Side-chain swaps in a nanobody designed against a Vibrio aldolase

The target is 2,4-dihydroxyhept-2-ene-1,7-dioic acid aldolase from Vibrio.

Target sequence: MEKYTVIHSEHVSKYLVVLCRHFARKVEANWDDENGEVHFPMGKAYMRADGTTNTLTIRCTAEDEHKVNGVISIIDSHVNMFSRREALELSWQTT

Starting nanobody, numbered sequentially rather than by an antibody scheme: EVQLVESGGGVVQPGGSLRLSCVASRILSSNSWMAWYRQTPGNQRDWLATILGNGMTFYADSVKGRFTVSRDNAKNTVYLQMNSLRPEDTALYYCRDNEDGYWGQGTLVTVSS

The predicted pose of the binder on its target:
């Protein structure tokens, strides 16, 4: 089961790094300026920042929809903590 | 720094019940999640259950329907209600606030006839 969102911003690489660094204090995470992977207990989040299109794609995956929505809830609750320049409103879609 | 203290372990017979408690030393934030794990000697810790700040709960398949996680924010406490216990549930049980990565000492649950 997978859901994803696409964030448009000129700061997408910064957002990816800030989110992944924050989560790495809590759970296993690996990232660079363009890609991130975070392993939550109930599922995973994969992030890709594309500086040419100014997009950050976050893909949340888990065994079922309830668990995917748990990963989404964690991401949603943290995005606005790290986006001081703009209010972010995420829209999640099924793949 | 959050310090977590597990309690409520003991010896029970198969089919019995126990309620574990996890008391945090500070007020838990709405962004934090609390998780229960268990470990047997020589093995990795197994994730059992998670409760988010918004009250959503998640369970490993091995315990779904038998274990229930809950939280009481006024008491900074997370609970694990364990029903229909089996010998394979014998383990050292840990709670973890995933904000600081620190493991406590755990509470021992022994299920034997």
């Amino acid at each position: 089961m997978e859901k994803y969102t696409v964030i448009h911003s000129e700061h997408v690489s910064k957002y990816l790094v800030v989110l992944c660094r924050h989560f790495a204090r809590k759970v296993e995470a690996n990232w660079d300026d363009e890609n991130g992977e975070v392993h939550f207990p109930m599922g995973k989040a994969y992030m890709r920042a594309d500086g040419t299109t100014n997009t950050l794609t976050i893909r949340c995956t888990a065994e079922d929809e309830h668990k995917v929505n748990g990963v989404i809830s964690i991401i949603d609750s943290h995005v606005n903590m790290f986006s001081r320049r703009e209010a972010l409103e995420l829209s999640w879609q099924t793949t | 720094e959050v310090q977590l203290v597990e309690s409520g372990g003991g010896v029970v017979q198969p089919g019995g019940s126990l309620r574990l408690s996890c008391v945090a030393s500070r007020i838990l934030s709405s962004n934090s999640w609390m998780a229960w794990y268990r470990q047997t000697p020589g093995n990795q810790r197994d994730w059992l259950a998670t409760i988010l700040g918004n009250g959503m709960t998640f369970y490993a398949d091995s315990v779904k329907g038998r274990f229930t996680v809950s939280r009481d924010n006024a008491k900074n406490t997370v609970y694990l209600q364990m029903n229909s216990l089996r010998p394979e549930d014998t383990a050292l049980y840990y709670c973890r606030d995933n904000e600081d990565g620190y493991w406590g000492q755990g509470t021992l649950v022994t299920v034997s006839s």

Every structure and binding effect described here comes from computation, not measurement.

Does methionine in place of Asn98, in the binder's CDR3 loop, compromise binding? It doesn't; it is predicted to strengthen it. Asparagine only grazes the target's Lys26, while methionine grazes Val27 too. Elsewhere, binder Arg96 gains a hydrogen bond to the backbone of target Lys26, binder Met56 reaches target Gly70, and binder Trp47 leaves target Met42. The benefit may therefore be partly indirect. This variant becomes the parent sequence, the base for further swaps.

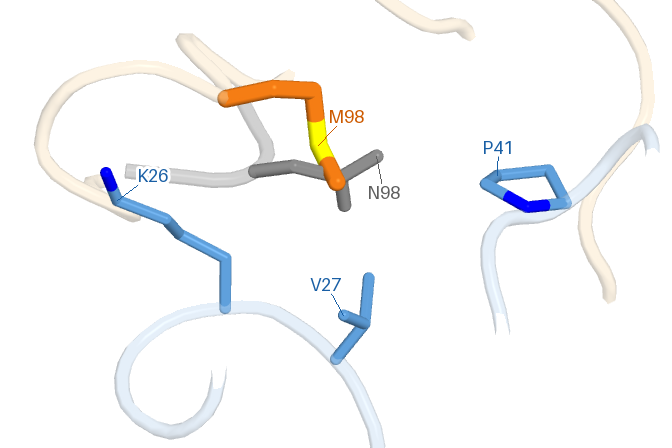
Methionine (orange) in place of binder Asn98 (gray), with target Lys26, Val27 and Pro41 in blue. In every panel, a dashed line is a polar contact in that particular model; the description keeps to bonds found in a majority of the models.

Which way does affinity move with tyrosine in place of Phe58, in the binder's CDR2 loop? Sharply downward, in the prediction. Both rings lie against the target's Met42, His66, Lys67 and Gly70, and tyrosine adds a hydrogen bond to the Gly70 backbone, while binder Met56 loses touch with that glycine. Accommodating the polar hydroxyl may cost more than its bond repays.

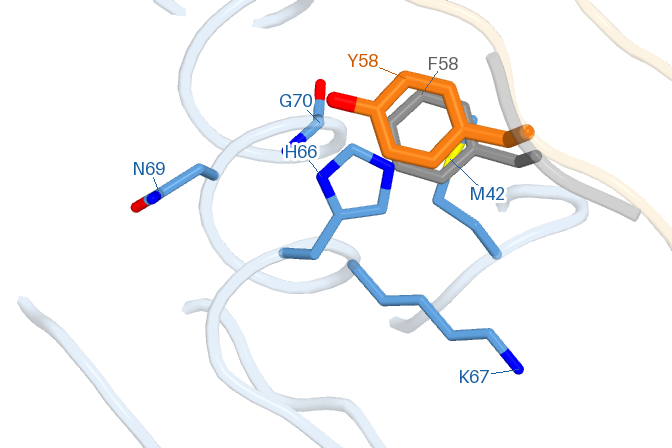
Tyrosine in place of binder Phe58, among target Met42, His66, Lys67 and Gly70.

Does serine in place of Thr57, in CDR2, reduce the binder's affinity? No, predicted affinity stays about as it is. Either residue makes a backbone hydrogen bond to the target's His66, so threonine's extra methyl group appears dispensable. With nothing gained, the parent sequence keeps threonine.

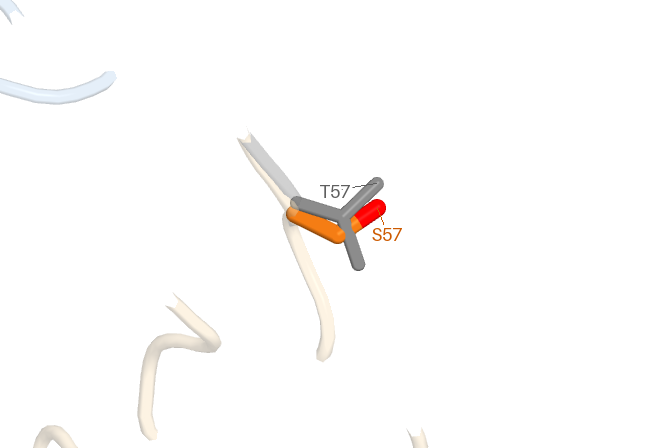
Serine in place of binder Thr57, with no target residue near enough to draw.

Do threonine in place of Met56 and glutamine in place of Met98 make the binder stick better? No, predicted binding is worse. In CDR2, methionine rests on the target's Asn69 and Gly70, whereas threonine merely brushes His66. In CDR3, glutamine hydrogen-bonds to the target's Lys26 backbone and presses against Val27. Salt bridges form elsewhere, but binder Leu52 loses target Gly70 and binder Asn54 loses its hydrogen bond to target Ser73. A looser CDR2 may outweigh the gains, though neither swap can be singled out.

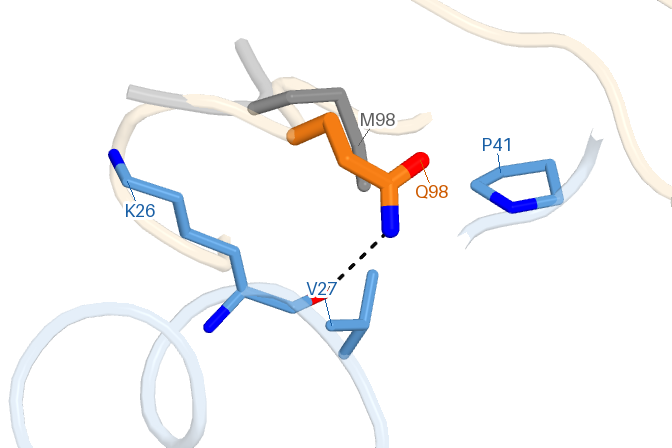
Glutamine in place of binder Met98, near target Lys26, Val27 and Pro41.

Is binding compromised by tryptophan in place of the binder's Phe58? Yes, severely, according to the prediction. Phenylalanine fits among the target's Met42, His66, Lys67 and Gly70, but this variant cannot be placed reliably on the target. The double ring is plausibly too large for the space.

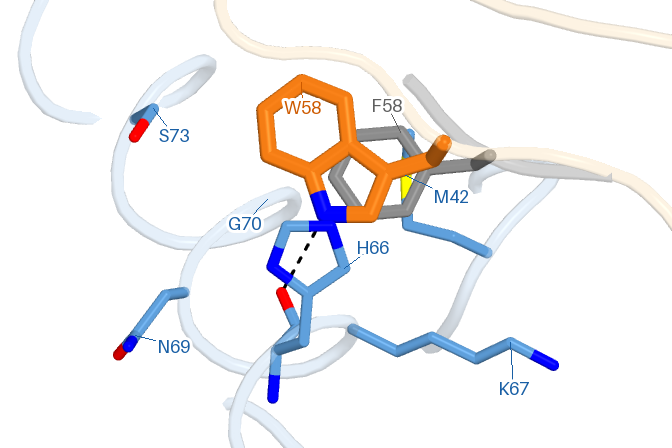
Tryptophan in place of binder Phe58, with target Met42, His66, Lys67, Gly70 and Ser73.

Where does affinity go with tyrosine in place of Gly101, in the binder's CDR3? Nowhere much; the prediction stays put. Glycine skims the target's Lys26, while tyrosine leans on Arg25. The added contact brings no evident benefit, and the swap is not kept.

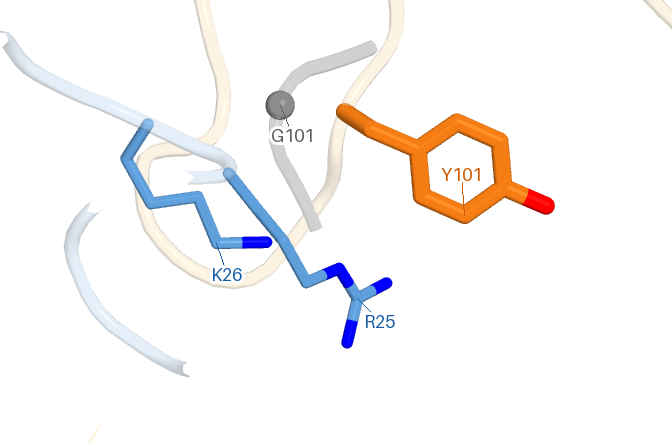
Tyrosine in place of binder Gly101, beside target Arg25 and Lys26.

Does isoleucine in place of Leu52, in CDR2, lower the binder's affinity? No, it is expected to leave it roughly as is. The two hydrophobic side chains are the same size and both meet the target's Gly70 and Ile74, so their branching seems to matter little. Leucine stays.

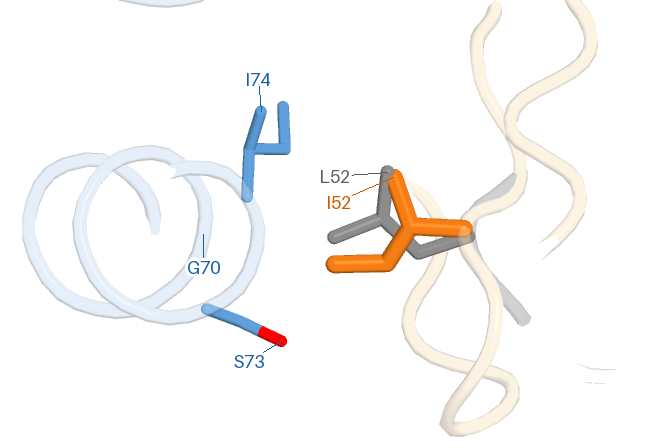
Isoleucine in place of binder Leu52, facing target Gly70, Ser73 and Ile74.

Does the binder hold on better with tyrosine in place of both Asn31, in CDR1, and Leu52? No, modelled binding is far worse. In the parent sequence, asparagine grazes the target's Ser77 and leucine sits against its Gly70 and Ile74. The variant has no trustworthy bound arrangement to compare. A ring at 52 might crowd that target helix, but either swap could be responsible.

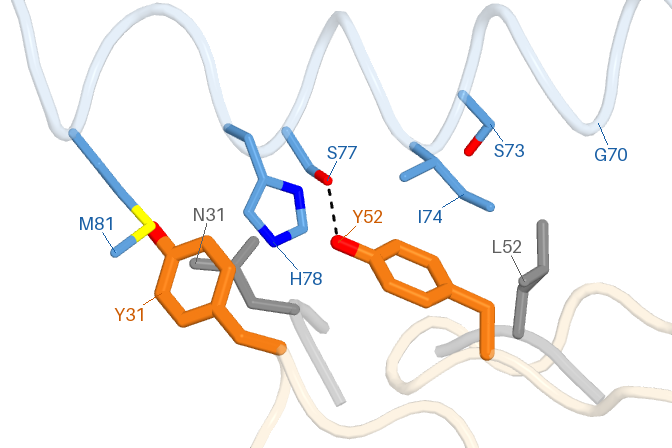
Tyrosines in place of binder Leu52 and Asn31, along target Gly70, Ile74, Ser77 and Met81.

Do phenylalanine in place of Asn54 and proline in place of Arg96 compromise the binder's grip? Yes, it is predicted to weaken greatly. In CDR2, phenylalanine cannot reproduce asparagine's hydrogen bond to the target's Ser73. In CDR3, proline makes no lasting target contact, whereas arginine lies against target Lys26 and bonds to its backbone. Proline could also distort the loop, but the two swaps' effects cannot be separated.

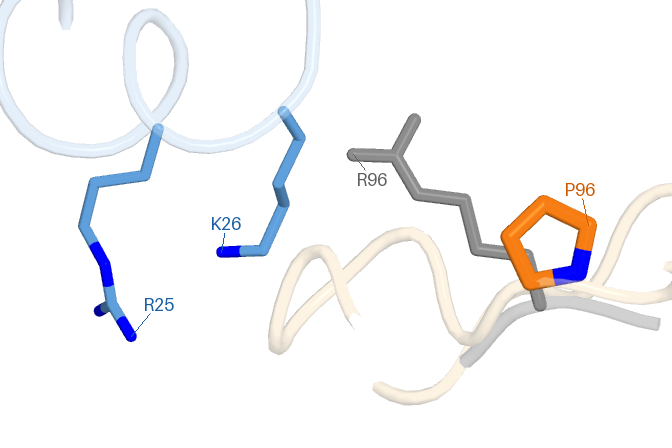
Proline in place of binder Arg96, near target Arg25 and Lys26.

In which direction does the binder's affinity move with arginine in place of Asn31 and glycine in place of Arg96? Neither; it is computed to stay about level. The new arginine meets the target's Ser77 more fully, while glycine gives up the contact and hydrogen bond with target Lys26. Either the effects cancel or Arg96 contributes little. Neither swap is kept.

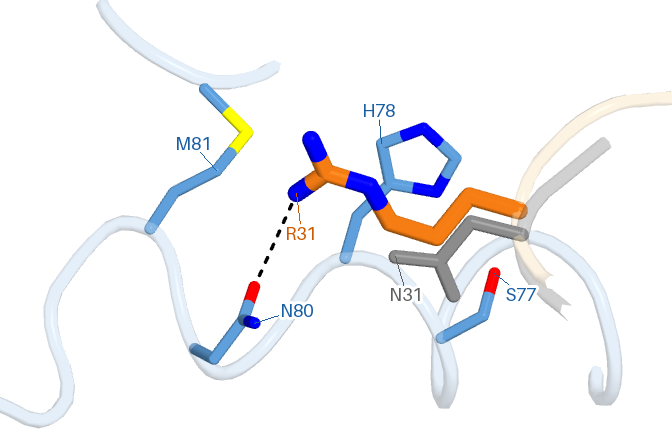
Arginine in place of binder Asn31, near target Ser77, His78, Asn80 and Met81.

Does threonine in place of Phe58 reduce the binder's affinity? Yes, the prediction is that it does. Threonine still touches the target's Met42 but no longer reaches His66, Lys67 or Gly70. Gains elsewhere, including a salt bridge from binder Asp61 to target Lys67, do not compensate. Threonine is probably too small and polar for this spot.

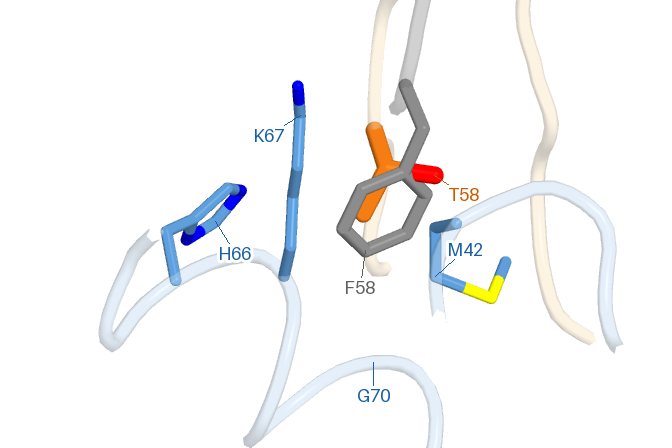
Threonine in place of binder Phe58, with target Met42, His66, Lys67 and Gly70.

Would methionine in place of Phe58 make the binder stick better? No, predicted binding stays roughly where it is. Methionine keeps the target's Met42 and Gly70 and lets go of His66 and Lys67, which binder Met56 and Asp61 respectively pick up. This suggests that a hydrophobic chain can stand in for the ring. The parent sequence is unchanged.

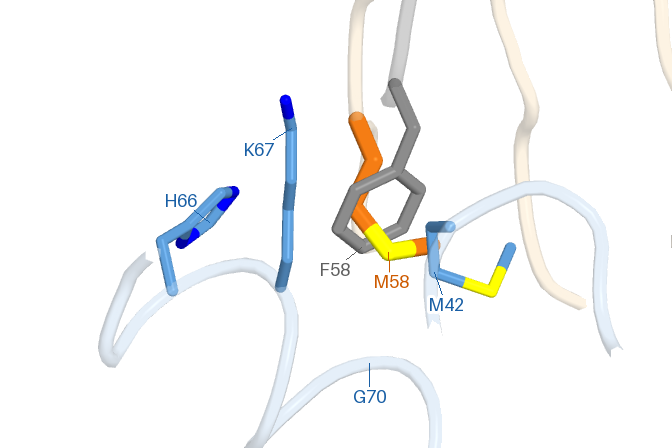
Methionine in place of binder Phe58, among target Met42, His66, Lys67 and Gly70.

Does binding suffer with tryptophan in place of the binder's Met98? Yes, it is predicted to. Methionine only brushes the target's Lys26 and Val27, whereas tryptophan presses against both, reaches Pro41 and adds a backbone hydrogen bond to Lys26. These richer contacts do not explain the decline.

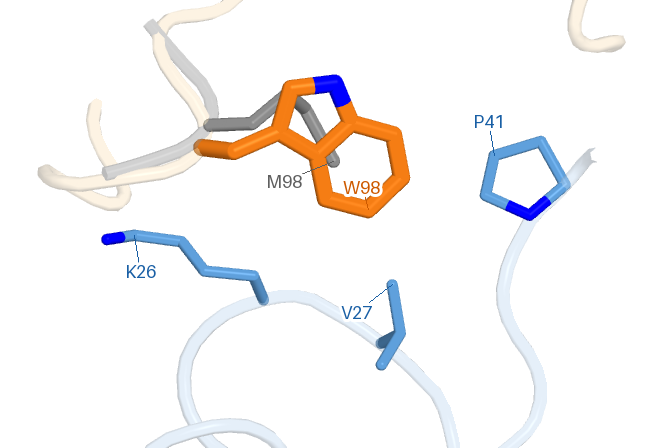
Tryptophan in place of binder Met98, beside target Lys26, Val27 and Pro41.

Which way does the binder's affinity shift with serine in place of Leu52 and asparagine in place of Asp100? Steeply downward, by computation, and the variant's position on the target becomes uncertain. Serine removes the hydrophobic bulk that meets the target's Gly70 and Ile74. Asparagine removes a negative charge from a CDR3 residue that skims the target's positive Arg25 and Lys26. Either loss could matter.

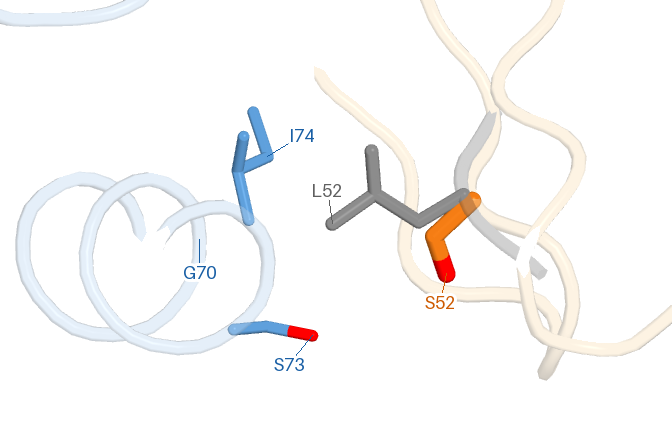
Serine in place of binder Leu52, overlaid on the parent sequence's pose, with target Gly70, Ser73 and Ile74.

Do aspartate in place of Asn31 and isoleucine in place of Arg96 reduce the binder's affinity? No, they are predicted to raise it. Position 31 still just grazes the target's Ser77, and isoleucine stays against target Lys26 without arginine's hydrogen bond. Binder Glu99 moves its backbone hydrogen bond from target Lys26 to Arg25 and also bonds to target His22, while binder Gly101 gains a backbone bond to Lys26. Less positive charge near this basic patch may help CDR3 settle, though the credit belongs to the pair. Both swaps join the parent sequence.

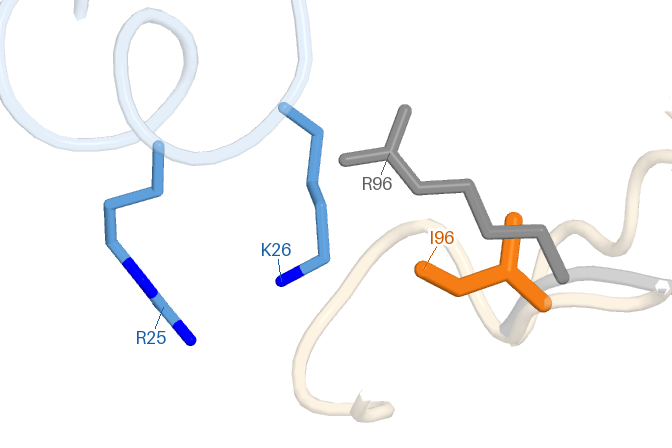
Isoleucine in place of binder Arg96, next to target Arg25 and Lys26.

Does aspartate in place of Thr50, in CDR2, give the binder a better hold? No, modelled binding is about the same. Threonine touches the target's Met42, and aspartate touches Pro41 as well. Neither nonpolar side chain offers the charge a partner, which may be why nothing is gained. Threonine stays.

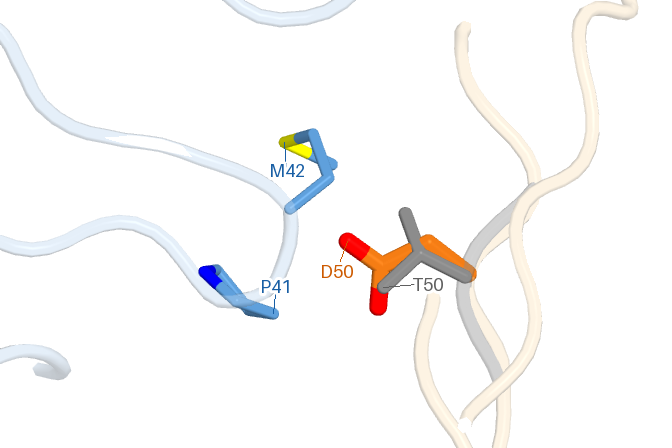
Aspartate in place of binder Thr50, by target Pro41 and Met42.

Does isoleucine in place of the binder's Phe58 compromise binding? It doesn't; predicted binding strengthens. Isoleucine keeps the ring's contacts with the target's Met42, His66, Lys67 and Gly70. Binder Met56 now reaches target His66 and binder Asp61 forms a salt bridge with target Lys67, although binder Leu52 loses target Gly70. A compact hydrophobic group may fill the site while letting its neighbors approach. The swap enters the parent sequence.

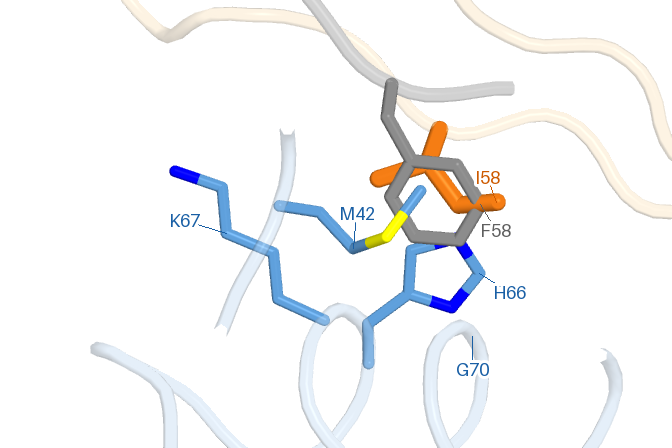
Isoleucine in place of binder Phe58, among target Met42, His66, Lys67 and Gly70.

Where does the binder's affinity head with isoleucine in place of Trp33 and aspartate in place of Ile96? Far downward, in the prediction. In CDR1, tryptophan spans the target's Phe40, Pro41 and Ile74, while isoleucine reaches only Ile74. Aspartate adds a salt bridge to target Lys26, and nearby binder residues also engage that lysine, but CDR2 loses contacts with target Lys67, Ser73 and Ile74. Losing the broad ring is a plausible cause, though it is not tested alone.

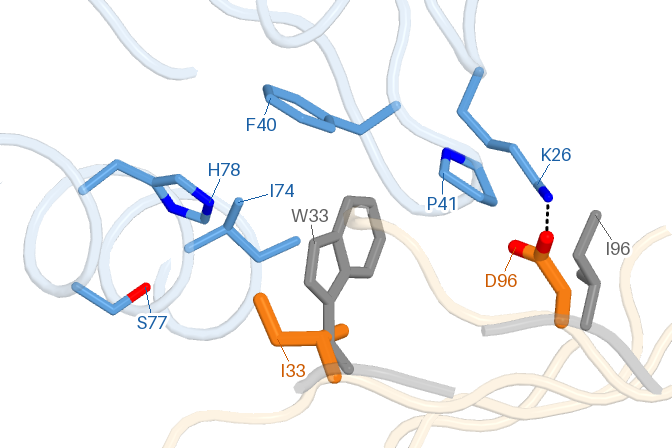
Isoleucine in place of binder Trp33 and aspartate in place of Ile96, with target Lys26, Phe40, Pro41 and Ile74.

The best design overall carries Asp31, Ile58, Ile96 and Met98. It is predicted to bind far better than the starting nanobody, with a confidently modelled interface.

Final sequence: EVQLVESGGGVVQPGGSLRLSCVASRILSSDSWMAWYRQTPGNQRDWLATILGNGMTIYADSVKGRFTVSRDNAKNTVYLQMNSLRPEDTALYYCIDMEDGYWGQGTLVTVSS

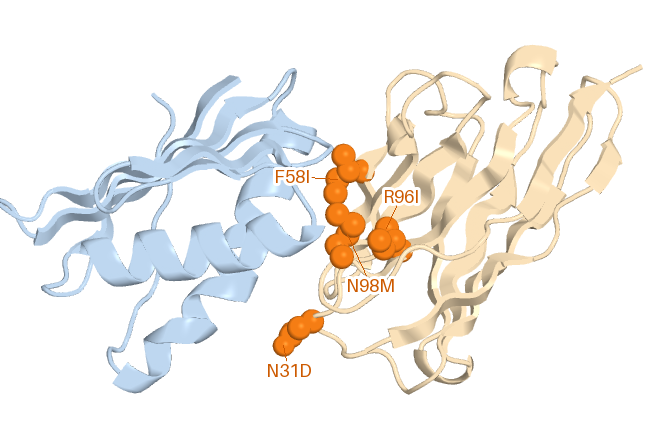
The final complex, with the target pale blue, the binder pale orange and the changed side chains as orange spheres.

The predictions favor a binder with a hydrophobic center that covers the target from Phe40 through Met42 and along the helix from His66 to Ile74. Binder Trp33, Trp47, Thr50, Leu52, Met56 and Ile58 supply that surface. Position 58 gives the clearest lesson: it favors a nonpolar side chain no larger than phenylalanine, with isoleucine the best tried, threonine worse, and tyrosine and tryptophan much worse. Position 52 accepts leucine or isoleucine. Paired swaps suggest, less firmly, keeping a broad aromatic ring at 33 and a hydrogen-bonding partner for target Ser73 at 54.

Around that center, the predictions favor acidic binder residues facing the target's basic ones, with Asp61 near target Lys67 and Asp100 near target Arg25, while binder Glu99 hydrogen-bonds to target His22 and His78. In CDR3 they prefer methionine at 98 to asparagine or tryptophan, and isoleucine at 96 when paired with aspartate at 31. They argue against adding bulk or polar groups just to gain a contact, since several variants acquire hydrogen bonds or salt bridges and are still expected to bind worse.